# Mutational analysis of a minibinder against a HEPN domain protein

The binder covered a largely helical surface of a HEPN domain-containing protein from Hydrogenothermaceae, where charged side chains surround a small nonpolar patch. The starting design had 64 residues and approached this surface with three helices.

Target sequence: MKTVAKEKALERLEIAHWQIEAGKINTLGSTLYFALFNYMQSILGEAPEGRWKHIGILKFFLKICTEKNYLDKLTLRKISKIYEDLYQYRLKADYLDEDLTEKEKRELIFIYEVVKEVINNGKN

Starting binder sequence: MEEVDFSKYNKEHIKEAKKLIELYRKTPKKEKLEFVKKAFKAIEKNKELMTLFSSLLLEEIDKE

All structures and outcomes were computed, and none was tested experimentally. Each candidate was made from and compared with the reference, the best design up to that point.

## 1. E44K/L58W

Introducing E44K/L58W gave a large decline in predicted binding. Binder Glu44, in a loop, had packed against target Trp18, and binder Leu58, in helix 3, against target Ile15. The candidate could not be placed reliably, so the charge reversal and the added bulk could not be told apart as causes.

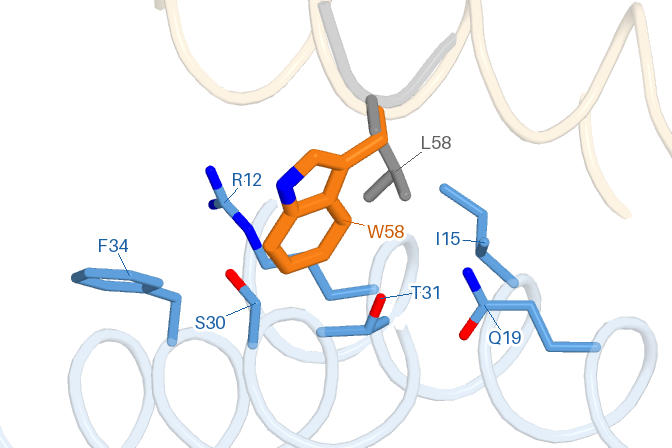
L58W laid onto the earlier pose near target Arg12, Ile15 and Thr31, with the old side chain gray, the new one orange and target residues blue. Each close-up shows one of several predicted models, with close polar atoms joined by dashes; only those that persist from model to model count as bonds in the text.

## 2. I61E

The modelled effect of I61E on binding was a large reduction. Binder Ile61, in helix 3, had rested against target Glu11, and no dependable complex emerged after the mutation. Losing nonpolar packing was a likely cause, perhaps compounded by placing one carboxylate beside another.

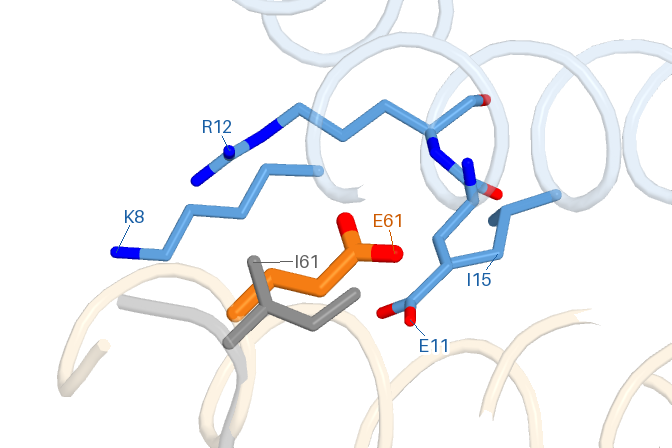
I61E laid onto the earlier pose near target Lys8, Glu11 and Arg12.

## 3. Y24R/M50V

Following Y24R/M50V, the binder was predicted to bind much more strongly. In helix 1, Tyr24 had packed and hydrogen-bonded with target Glu11, whereas Arg24 formed a salt bridge with it. In helix 3, the shorter Val50 kept the contact of Met50 with target Trp18. Binder Phe40 also replaced Val36 against target Glu14.

Charge pairing on this acidic stretch plausibly helped, although neither mutation was tested alone. The candidate became the reference.

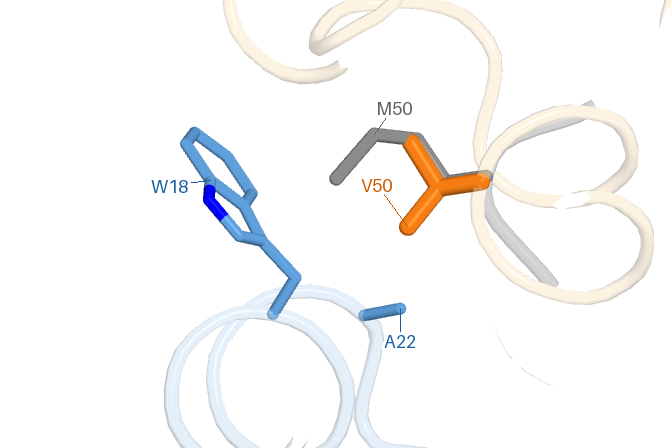
M50V beside target Trp18 and Ala22.

## 4. L57W

L57W brought a decline in computed binding. Like Leu57, the helix 3 tryptophan packed on target Ile15, and it added a hydrogen bond to target Glu11. Several neighboring contacts formed, but binder Phe40 left target Glu14. The bulky indole may have disturbed the fit by more than its hydrogen bond repaid.

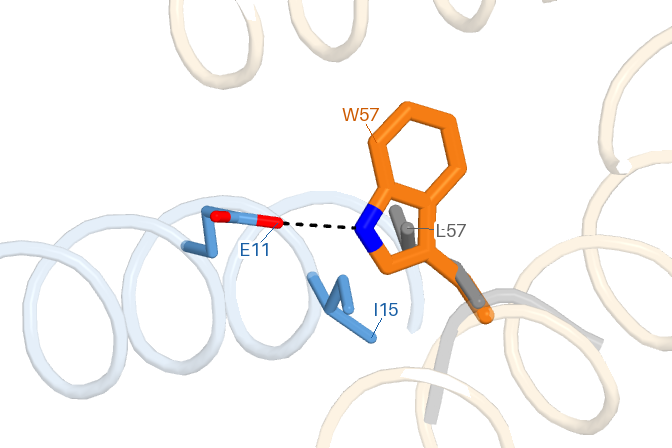
L57W beside target Glu11 and Ile15.

## 5. E64D

The effect of E64D on predicted binding was essentially neutral, and the reference was retained. The binder's terminal residue lost a backbone hydrogen bond to target Lys8 and still held a negative charge near target Glu11. Binder Ile61 gained contact with target Arg12. The terminal hydrogen bond therefore appeared dispensable.

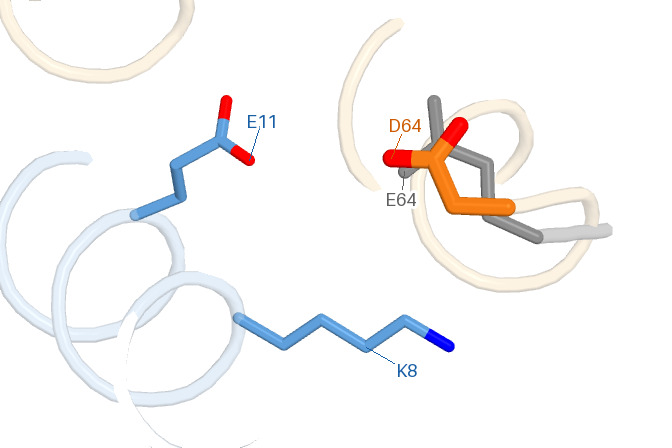
E64D beside target Lys8 and Glu11.

## 6. L33I/F40V

With L33I/F40V, the binder was expected to bind far more weakly. In helix 2, Leu33 had covered target Leu10 and Glu11, while Phe40 had spanned target Glu14, Ile15 and Trp18. No trustworthy pose remained. Both replacements branch near the backbone, which is less favorable in a helix, and valine lacks the reach of phenylalanine.

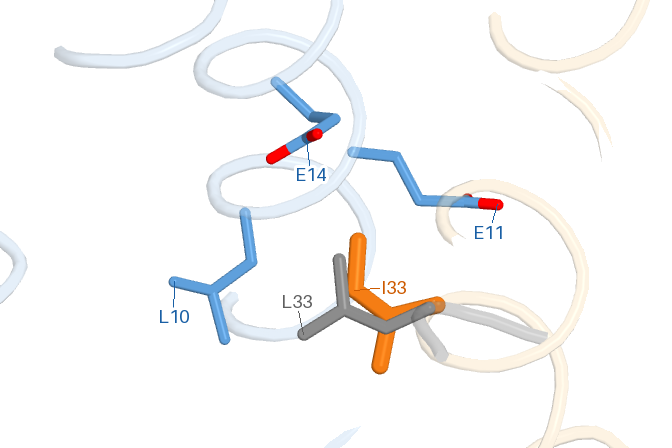
L33I beside target Leu10, Glu11 and Glu14.

## 7. K37W/V50T

Introducing K37W/V50T produced a steep decline in modelled binding. Binder Trp37, in helix 2, packed on target Glu14 as lysine had, and Thr50 stayed against target Trp18, but binder Phe40 lost target Ile15. The pair removed a positive charge near an acid and put a hydroxyl into a nonpolar contact, either of which could have been costly.

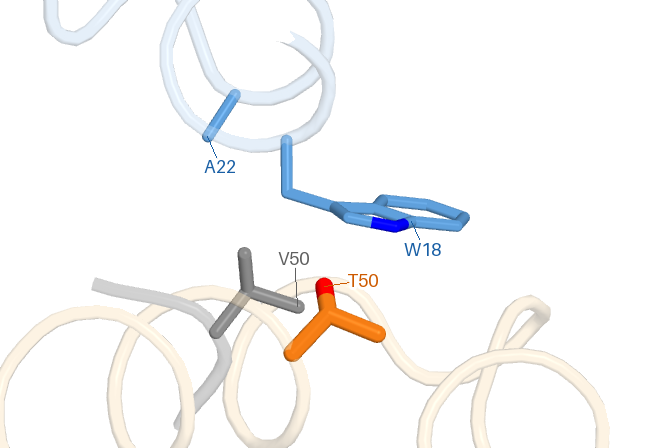
V50T beside target Trp18 and Ala22.

## 8. L33H/L58Y

The computed effect of L33H/L58Y was a large reduction in binding. Binder His33 kept the packing on target Leu10 and Glu11 and added a backbone hydrogen bond with target Glu7. Binder Tyr58 left target Ile15 for Ser30 and Thr31, hydrogen-bonding to the serine. The new polar contacts may not have compensated for replacing two well-fitted leucines.

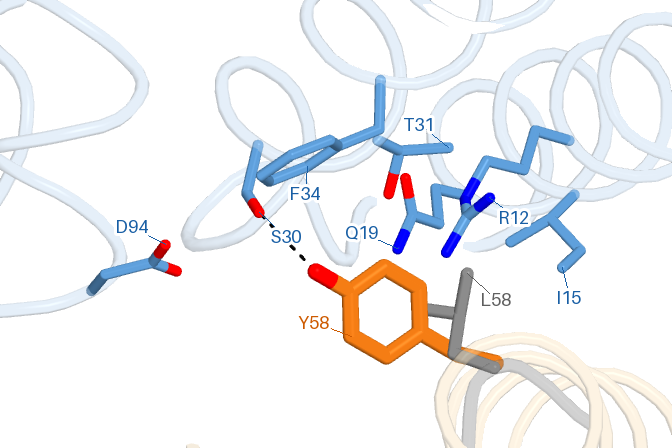
L58Y among target Ile15, Ser30 and Thr31.

## 9. L33R/I61H

After L33R/I61H, predicted binding was much weaker. Binder Leu33 had packed on target Leu10 and Glu11, and binder Ile61 on target Lys8 and Glu11. The candidate had no reliable placement. Although arginine can pair with glutamate, these sites seemed better served by aliphatic side chains lying along the target's hydrocarbon stems.

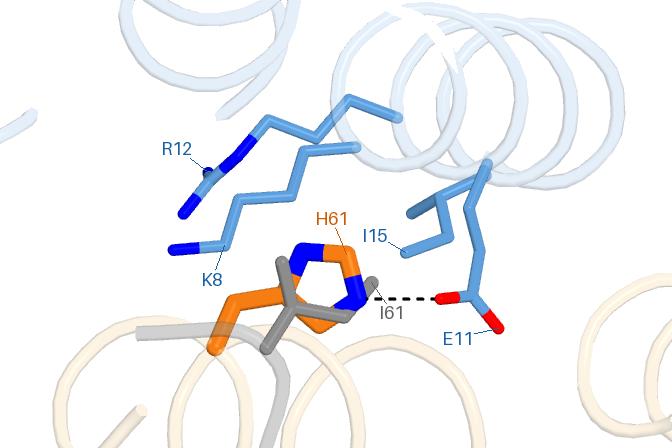
I61H beside target Lys8, Glu11 and Arg12.

## 10. F40L/S54A

F40L/S54A gave a large decline in predicted binding. Binder Leu40 retained target Trp18 but no longer reached Glu14 or Ile15. In helix 3, Ala54 only grazed target Ile15, as serine had. The contacts thus pointed to position 40, although this pair did not isolate it.

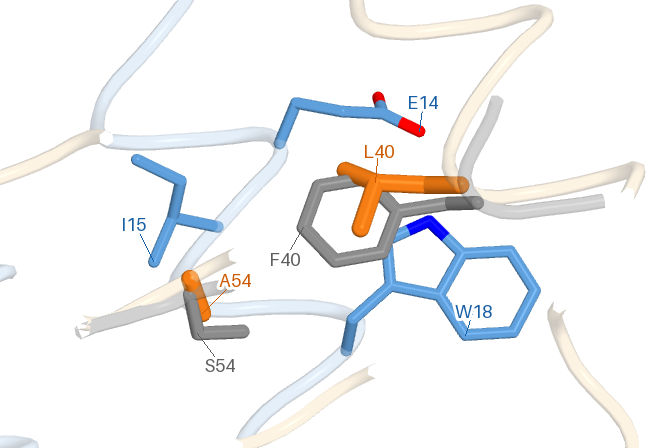
F40L and S54A beside target Glu14, Ile15 and Trp18.

## 11. L33F/F40Y

The effect of L33F/F40Y on modelled binding was a reduction. Binder Phe33 still packed on target Leu10 and Glu11, and Tyr40 on target Glu14, Ile15 and Trp18. With the partners unchanged, the contacts did not explain the loss.

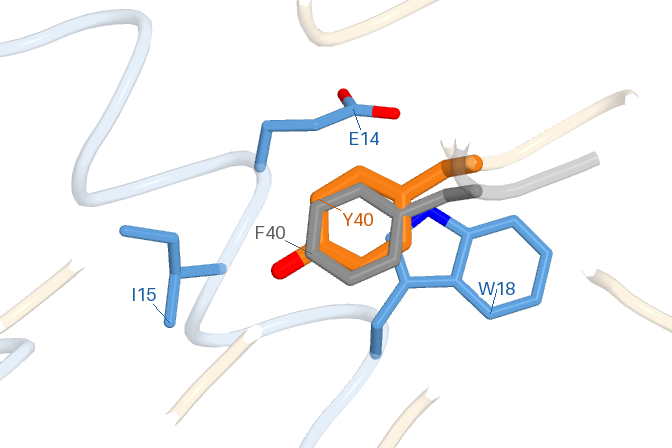
F40Y beside target Glu14, Ile15 and Trp18.

## 12. E44Y/L58F

Following E44Y/L58F, the binder was computed to bind far more weakly. Binder Tyr44 stayed on target Trp18, while Phe58 exchanged target Ile15 for Thr31. Tyr58 had moved similarly, suggesting that a ring fitted poorly beside Ile15, though a cost from Tyr44 could not be excluded.

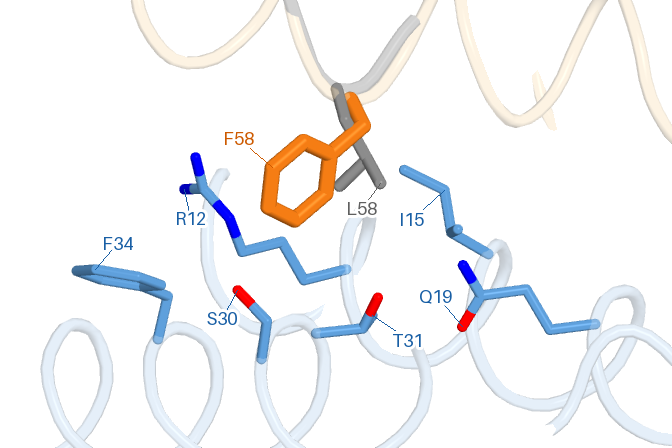
L58F among target Arg12, Ile15 and Thr31.

## 13. F40L

Introducing F40L alone caused a large decline in predicted binding. Binder Leu40 again touched only target Trp18, giving up Glu14 and Ile15, and binder Val50 lost its hold on Trp18. This mutation was therefore sufficient for a loss like that of candidate 10, probably because leucine could not span the patch.

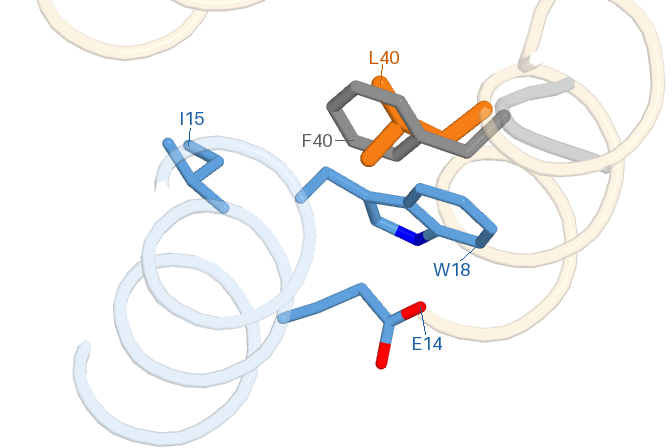
F40L beside target Glu14, Ile15 and Trp18.

## 14. K29Y

The computed effect of K29Y was an improvement in binding. Binder Lys29, in helix 2, had scarcely met target Glu7. Tyr29 packed against target Val4 and Glu7 and hydrogen-bonded to the Val4 backbone. Its ring and hydroxyl apparently extended the interface at an underused edge without displacing other contacts. This candidate became the reference.

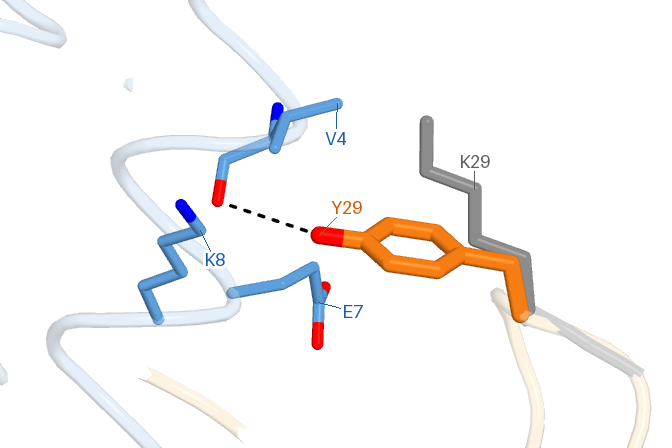
K29Y beside target Val4, Glu7 and Lys8.

## 15. L33H/K37N

With L33H/K37N, the binder was predicted to bind much more weakly. Binder His33 kept its packing and again made a backbone hydrogen bond with target Glu7. Binder Asn37 packed and hydrogen-bonded with target Glu14. However, binder Tyr29 lost its bond to target Val4, and the charge of Lys37 was gone. These losses may have outweighed the new hydrogen bonds.

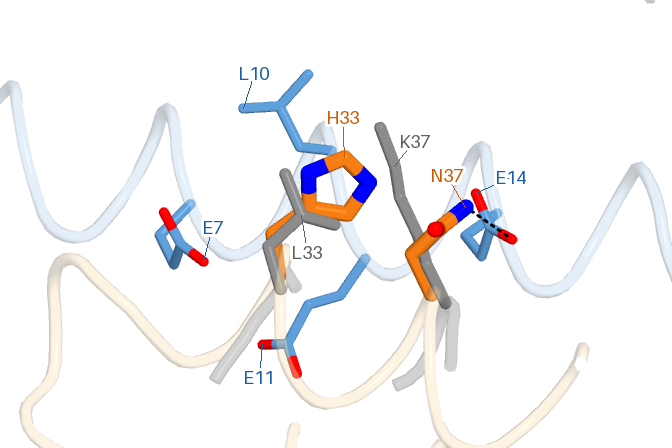
L33H and K37N beside target Glu7, Leu10, Glu11 and Glu14.

## 16. F40L

Introducing F40L into the Tyr29 reference gave a decline in modelled binding. Binder Leu40 once more kept target Trp18 and lost Glu14 and Ile15. The penalty was smaller than in candidate 13, possibly because Tyr29 steadied the complex and binder Val50 stayed on Trp18.

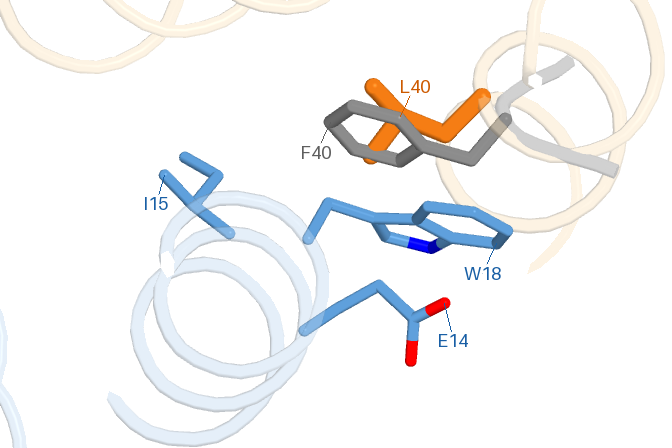
F40L beside target Glu14, Ile15 and Trp18.

## 17. S54A/L58N

The effect of S54A/L58N on predicted binding was an improvement. Binder Asn58 preserved the leucine's packing on target Ile15 and added hydrogen bonds to target Arg12 and Thr31. Ala54 lay only lightly against target Ile15 and Gln19. Binder Val36 and Ile61 gained target Glu14 and Arg12, respectively.

A compact amide plausibly suited this boundary between nonpolar and polar surface, but alanine also favors helices, and the contributions were not separated. Both mutations were kept.

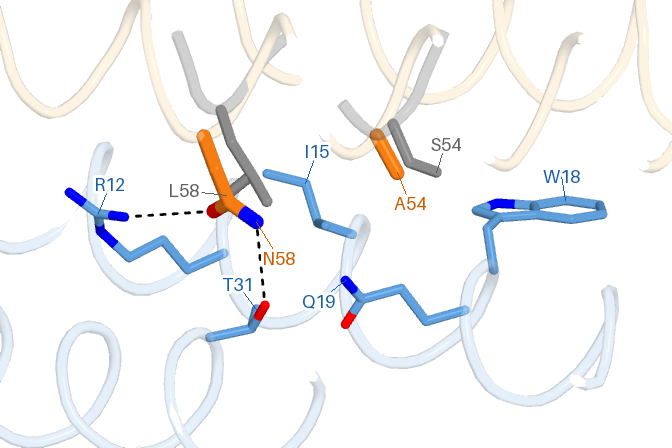
L58N and S54A among target Arg12, Ile15, Gln19 and Thr31.

## Final design and target preferences

Candidate 17 was the best design overall, carrying Y24R/K29Y/M50V/S54A/L58N. Its modelled interface was confident, and its predicted binding was far stronger than that of the starting design.

Final binder sequence: MEEVDFSKYNKEHIKEAKKLIELRRKTPYKEKLEFVKKAFKAIEKNKELVTLFASLLNEEIDKE

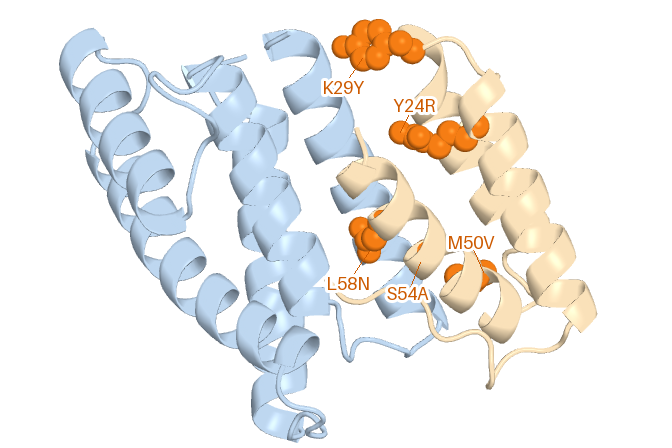
The final complex, with the target pale blue, the binder pale orange and side chains that differ from the start as orange spheres.

The predictions favored nonpolar coverage of target Ile15 and Trp18, with binder Phe40 spanning both and Val50 and Leu57 alongside. Aliphatic Leu33 and Ile61 covered target Leu10 and the stems of nearby charged residues. Around these, the best design matched charges, with binder Arg24 bridging to target Glu11, Lys37 against Glu14, and Asp62 bridging to Arg12. At the edges, the predictions favored binder Tyr29 against target Val4 and a compact Asn58 bonding to target Arg12 and Thr31.

The clearest changes to avoid were leucine at binder position 40, tryptophan at 57 and glutamate at 61, each tested alone. Replacing Leu33 or Lys37, or putting a ring at 58, also fared poorly, but only paired mutations supported those conclusions. Added hydrogen bonds accompanied predicted gains only where the existing packing survived.